A phenylalanine on a strand of the target, a bacterial MoaD/ThiS family protein, lies at the heart of the site considered here, among valines and histidines. The binder is a nanobody. Every structure and every effect on binding described below is computed, and none is measured.

Target sequence: MIRIIGHGILSRFACELEIDRPILLGELVERIGMSPDLVKDVVFVKGHFVIDGSTVIKDGDEIHLFLVMCGG

Starting nanobody: EVQLVESGGGLVQAGGSLRLSCAASGFISFILEDTWYRQAPGKEREWVAAIDSVGTTDYADSVKGRFTISRDNSKNTVYLQMNSLKPEDTAVYYCNVWIMYHDLRVTPYWGQGTQVTVSS

This is the structural model for those sequences.
Amino acid sequence: MIRIIGHGILSRFACELEIDRPILLGELVERIGMSPDLVKDVVFVKGHFVIDGSTVIKDGDEIHLFLVMCGG
Amino acid sequence: EVQLVESGGGLVQAGGSLRLSCAASGFISFILEDTWYRQAPGKEREWVAAIDSVGTTDYADSVKGRFTISRDNSKNTVYLQMNSLKPEDTAVYYCNVWIMYHDLRVTPYWGQGTQVTVSS
Repeated sequence: MIRIIGHGILSRFACELEIDRPILLGELVERIGMSPDLVKDVVFVKGHFVIDGSTVIKDGDEIHLFLVMCGG
Repeated sequence: EVQLVESGGGLVQAGGSLRLSCAASGFISFILEDTWYRQAPGKEREWVAAIDSVGTTDYADSVKGRFTISRDNSKNTVYLQMNSLKPEDTAVYYCNVWIMYHDLRVTPYWGQGTQVTVSS
């Protein structure tokens, strides 16, 4: 079970996902339906570090989503 | 290191108002989100309100329309204005801040809490 915790407006992406094997964050992002344009404005955090699309996500991982884009 | 200090709690009659403050000090880099939680005796901690890095606010249904979260970036301080207080709002209120650093480390920080007591 992977746990996704969305902060602010990203709370709509909050969910728990079952996986049979480790997957890349990039694949996870597609599975939860996040558009590529939105992804550019999101910071993904696992543990105490920002992660990217090539990061391997394993069973038991908790992923935090933060919006960081400023308008303007 | 970052320290958070909550203040503004106290005893107030039902229907009254309080303004909580959470002042952050130390090496403050990029704040991702400020959040208020509360915990009443014998209950689990409850999410109350949050404000993200772009200023978007969100509230628990139990406090919508009564509580307002805001932030003063020049003072690294987040506020919770609590109006129309009810006895069920009695709790210790905690401030939580997520900070991102230049080396991509992300750390959540917690304050010590401030007591709010609402009498009938």

Numbering is sequential along each chain. The phenylalanine, target F66, meets nanobody L32 and E33 from CDR1 and W98 from CDR3. CDR2 lies near target L67 and M69, while CDR3 pairs its backbone with target H48 and V50. Each mutant is made from the baseline, the best design so far, and compared with it.

## Mutant 1: E33T+W98L+V106L

Nanobody E33 hydrogen-bonds to target H7 and touches F66, W98 rests against target H64 and F66, and V106 meets target V45 and H48. Swapping all three is predicted to diminish binding sharply. No reliable pose emerges, so the loss cannot be traced to a particular contact or swap.

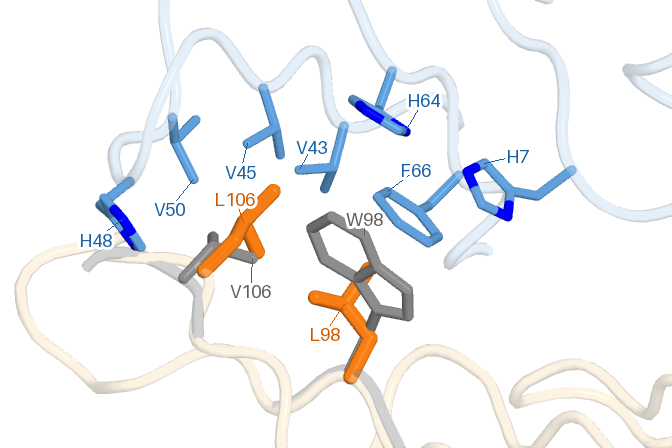
V106L and W98L, laid onto the baseline pose near target V45, H64 and F66, with old side chains gray, new ones orange and target residues blue. Only one of the repeated predictions is pictured each time, with dashes for its possible hydrogen bonds; the text goes by what most predictions agree on, which may be fewer bonds.

## Mutant 2: D52Y+L104M+R105G

In the baseline, D52 grazes target L67, L104 packs and pairs backbones with target V50, and R105 lies against target F49. Computed binding goes down. Y52 reaches target H7 and G8, and M104 keeps the leucine's contacts, but G105 only brushes target H48 and F49. Lost arginine packing and a looser loop may be responsible, although neither is isolated.

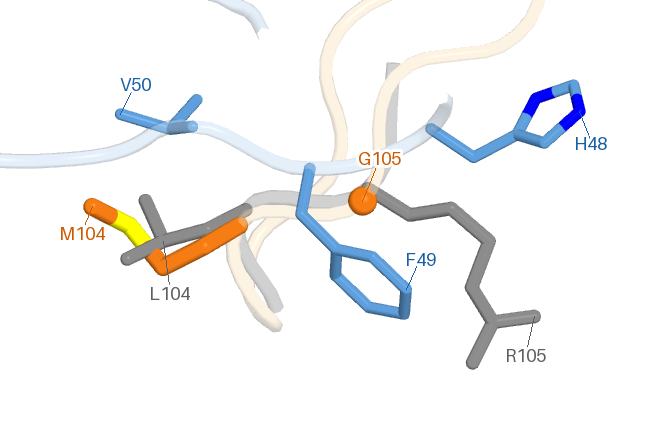
L104M and R105G beside target H48, F49 and V50.

## Mutant 3: E33S+L104N+V106S

Small polar residues replace E33, which contacts target H7 and F66, and L104 and V106, which cover target V50 and V45. Computed binding goes down steeply. The nanobody cannot be placed with confidence; plausibly, polar side chains are poor partners for the target's valines, though the loss of E33 may also matter.

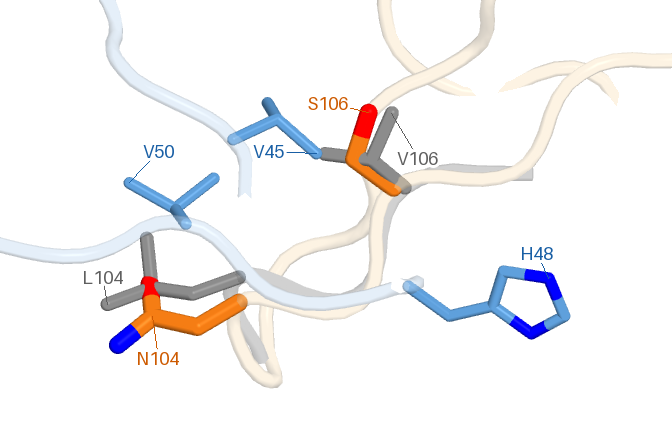
V106S and L104N with target V45, H48 and V50.

## Mutant 4: L104P

Proline replaces the CDR3 leucine that meets target V50 through both side chain and backbone. The swap is predicted to diminish binding. P104 retains the packing and the hydrogen bond, so the contacts offer no explanation, but its ring may constrain the loop unfavorably.

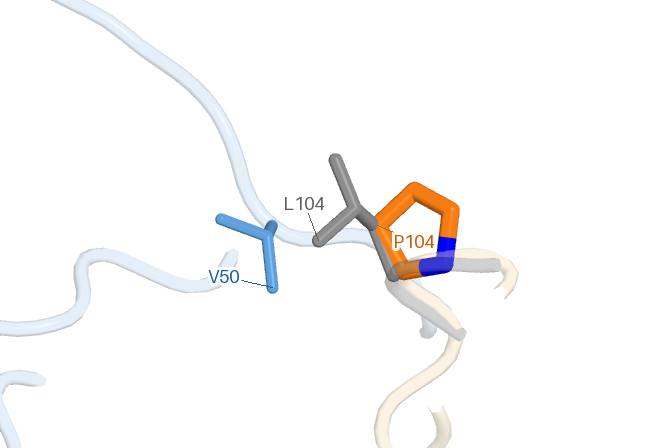
L104P next to target V50.

## Mutant 5: D52S

CDR2 residue D52, in marginal contact with target L67, becomes serine. Computed binding is essentially unchanged, and the baseline stays. S52 has no lasting target contact, and a hydrogen bond from the V106 backbone to target H48 disappears. The charge at position 52 seems dispensable in this design.

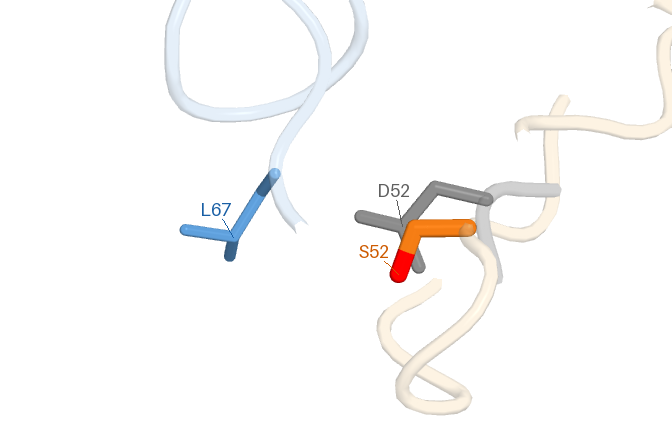
D52S near target L67.

## Mutant 6: E33Y

Tyrosine takes the place of the CDR1 glutamate that hydrogen-bonds to target H7 and packs against H7 and F66. Computed binding goes down. Y33 touches target H7, G8 and F66 and bonds to the G8 backbone, but the H7 bond is gone, as is one from the nanobody's V106 backbone to target H48. A carboxylate probably suits the histidine better.

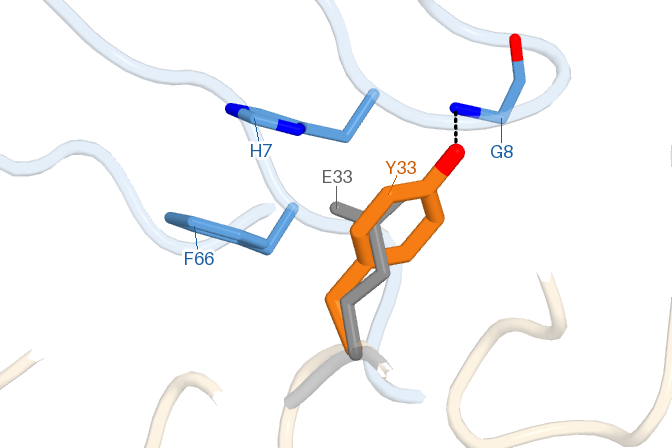
E33Y among target H7, G8 and F66.

## Mutant 7: V106F

V106 in CDR3 sits against target V45 while its backbone bonds to target H48. Phenylalanine here is predicted to diminish binding greatly, leaving no dependable pose. The paired backbones likely hold this side chain in a space too small for a ring.

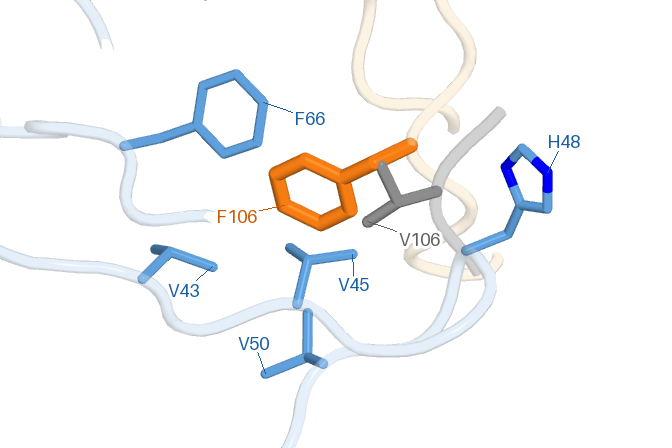
V106F with target V43, V45, H48, V50 and F66.

## Mutant 8: F30A

The CDR1 ring of F30, which leans on target V68, is cut back to a methyl group. Computed binding goes down. A30 makes no stable contact, and nanobody M100 loses its packing with target V50, suggesting that the ring both covers a nonpolar spot and helps seat the nanobody.

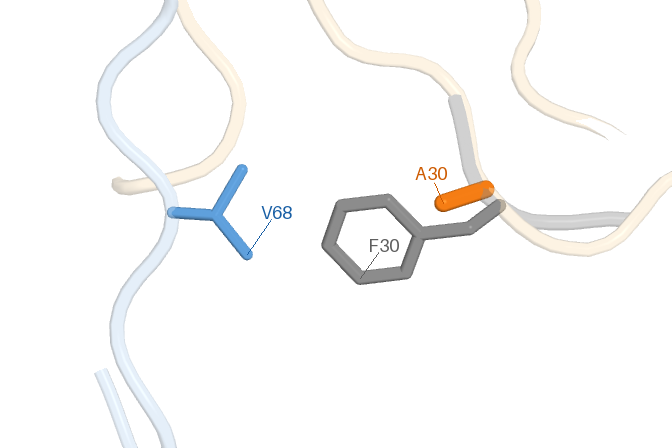
F30A beside target V68.

## Mutant 9: S53A

Alanine replaces S53, a CDR2 residue hydrogen-bonded to the backbone of target L67. The swap is predicted to boost binding and enters the baseline. A53 gives up the bond and packs against target V68. A methyl group may suit this nonpolar loop better than a hydroxyl, which must shed water to bind.

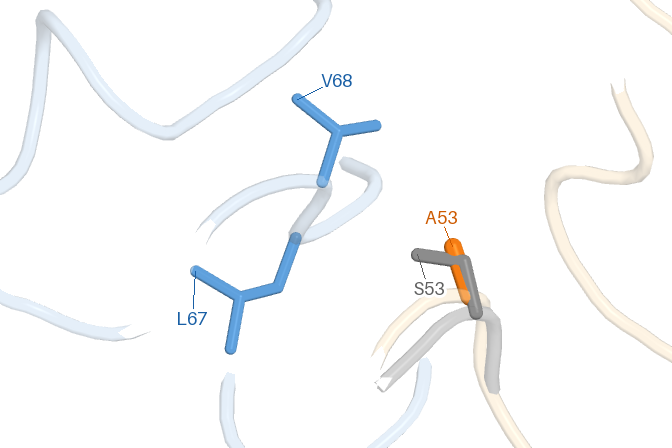
S53A with target L67 and V68.

## Mutant 10: V54Y

Neighboring V54 now contacts target V68, M69 and C70. With tyrosine in its place, computed binding goes down. Y54 lies along target L67, V68 and M69 and bonds to the M69 backbone, but no longer packs against C70. The compact valine may simply fit this loop better.

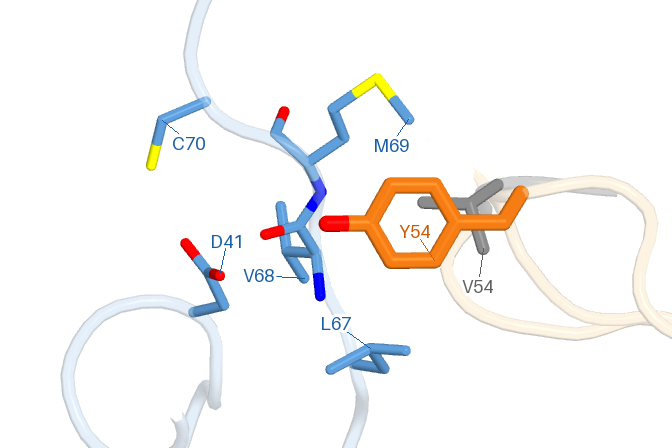
V54Y with target D41 and L67 through C70.

## Mutant 11: D58Y

D58, in CDR2, has no persistent contact with the target. When it becomes tyrosine, computed binding goes up, and the swap joins S53A in the baseline. Y58 rests on target G8 and I9 and hydrogen-bonds to the I9 backbone. The longer side chain appears to extend the interface to a surface that aspartate cannot reach.

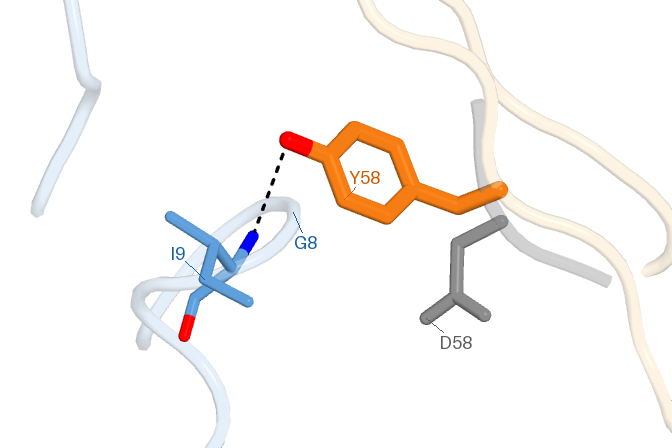
D58Y beside target G8 and I9.

## Mutant 12: V106I

This swap adds one carbon to V106, the partner of target V45 and H48. It is predicted to diminish binding severely, and no trustworthy pose remains. Since isoleucine preserves valine's branching and nonpolar character, the result, like that of V106F, points to a tight limit on size.

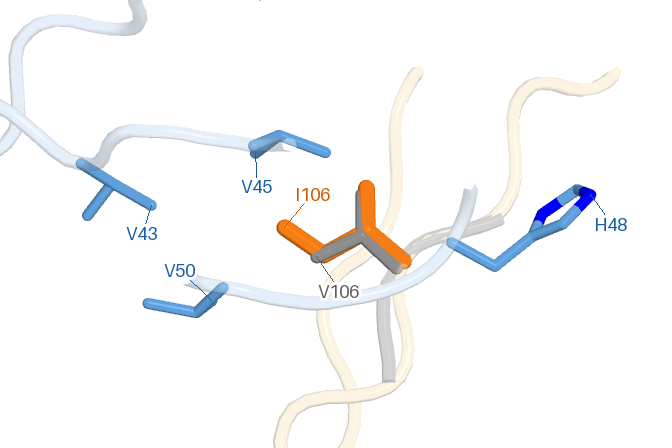
V106I with target V43, V45, H48 and V50.

## Mutant 13: D52N

D52, still just brushing target L67, is exchanged for its neutral amide. Computed binding goes down sharply. N52 touches the same residue just as lightly, so the contacts do not explain the drop. Charge alone is an unlikely cause, because serine is tolerated in the earlier baseline.

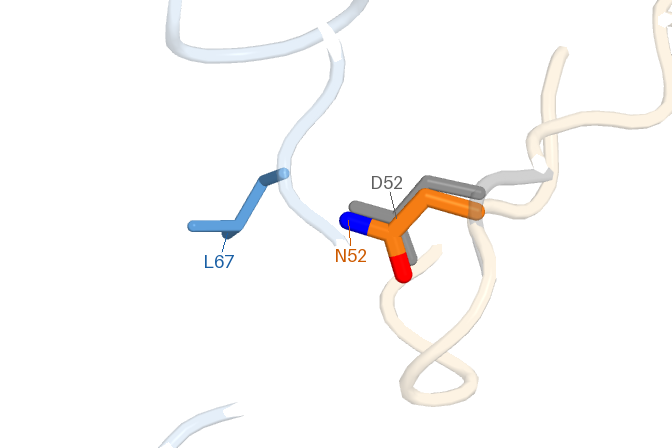
D52N near target L67.

## Mutant 14: A53T+Y58D+L104V

A53 contacts target V68, Y58 engages target G8 and I9, and L104 covers target V50. Together the swaps are predicted to diminish binding greatly. T53 only skims target L67 to M69, D58 makes no steady contact, and V104 keeps just its backbone bond; nanobody V54 also loses target C70. Undoing both earlier gains probably contributes, although the shares are unknown.

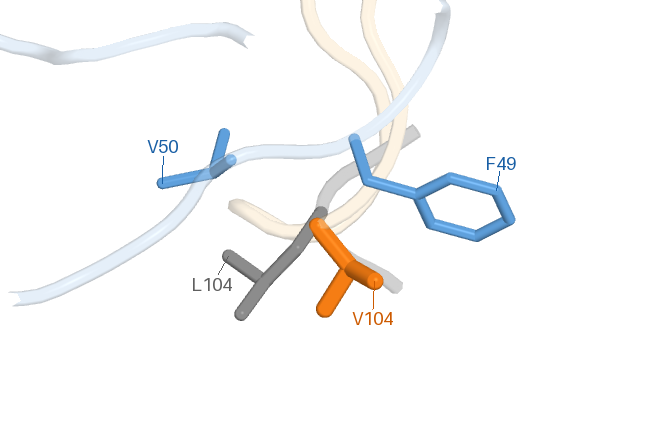
L104V beside target F49 and V50.

## Mutant 15: T56L+I99V+L104T

Neither T56 in CDR2 nor I99 in CDR3 consistently touches the target, whereas L104 packs and bonds with target V50. Computed binding goes up, and all three swaps pass into the baseline. L56 and V99 remain without steady contacts, and T104 retains only the backbone bond. The contacts leave the gain unexplained, and no single swap can be credited.

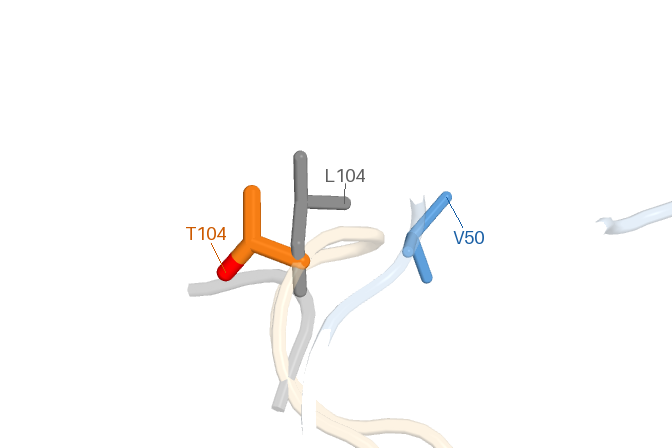
L104T next to target V50.

## Mutant 16: L32D+D52S+T107L

L32 lies against target F66, while D52 and the CDR3 residue T107 graze target L67 and H48, respectively. Computed binding goes down steeply, and the pose becomes uncertain. Placing a charge against the target's phenylalanine is a plausible cause, particularly as D52S alone has little effect earlier, but T107L is not tested separately.

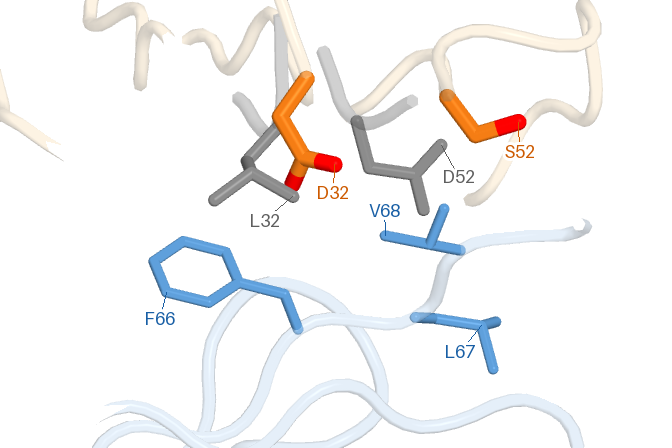
L32D and D52S with target F66, L67 and V68.

## Mutant 17: F30R+L32F+R105L

F30, L32 and R105 pack against target V68, F66 and F49, respectively. Replacing them together is predicted to diminish binding markedly. Without a reliable pose, the new contacts are unknown. A charge beside target V68, crowding at target F66 and altered packing at target F49 are all possible contributors.

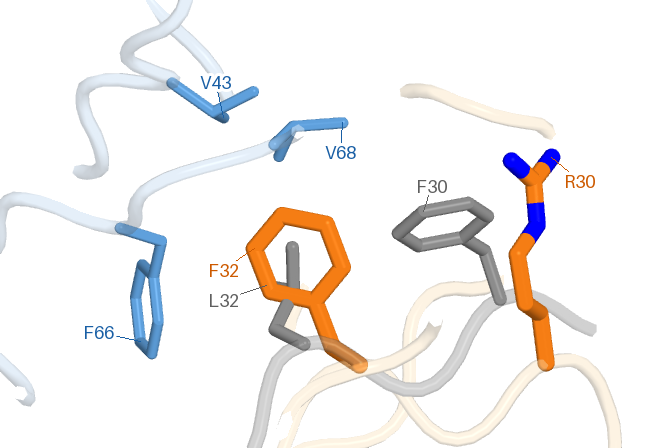
L32F and F30R with target V43, F66 and V68.

## Mutant 18: F30W

A larger aromatic residue replaces F30 where it meets target V68. Computed binding goes down. W30 makes only glancing contact with that valine, perhaps because the indole cannot settle where the phenyl ring does. Taken with F30A, this suggests a preference for phenylalanine's size and shape.

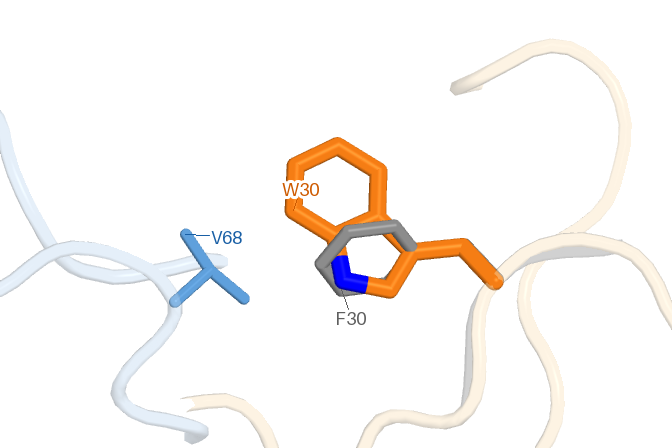
F30W beside target V68.

## The resulting interface

The best design is mutant 15, which carries S53A+T56L+D58Y+I99V+L104T. Its modelled interface is confident, and the swaps together are predicted to boost binding greatly over the starting nanobody.

Final nanobody: EVQLVESGGGLVQAGGSLRLSCAASGFISFILEDTWYRQAPGKEREWVAAIDAVGLTYYADSVKGRFTISRDNSKNTVYLQMNSLKPEDTAVYYCNVWVMYHDTRVTPYWGQGTQVTVSS

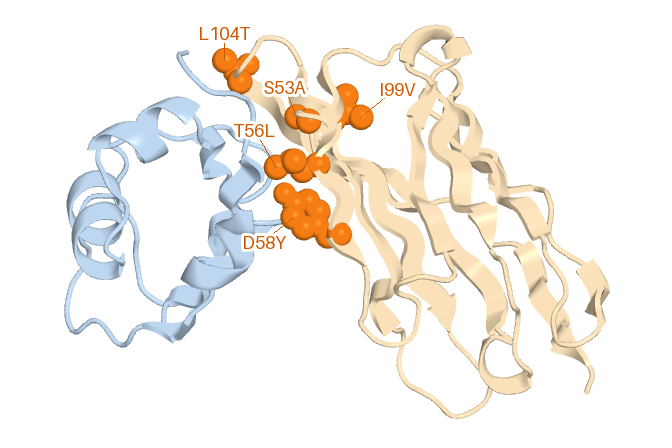
The final complex, with the target pale blue, the nanobody pale orange and the side chains that differ from the start as orange spheres.

The predictions favor a binder that surrounds target F66 with nonpolar side chains, here L32 and W98, and offers target H7 a hydrogen bond from a glutamate at position 33. The target loop at V68 and M69 is best served by phenylalanine at 30 and compact nonpolar residues at 53 and 54. Tyrosine at 58 extends the interface to target G8 and I9.

In CDR3, the favored arrangement pairs the backbones of positions 104 and 106 with target V50 and H48, sets M100 against target V43 and V50, and lays R105 on target F49. Position 104 accommodates leucine or threonine, whereas 106 appears to need the close fit of valine against target V45.

The predictions argue against anything larger at 106, proline at 104, asparagine at 52, and alanine or tryptophan at 30. They also disfavor tyrosine at 33 or 54, where its new contacts come at the expense of existing ones.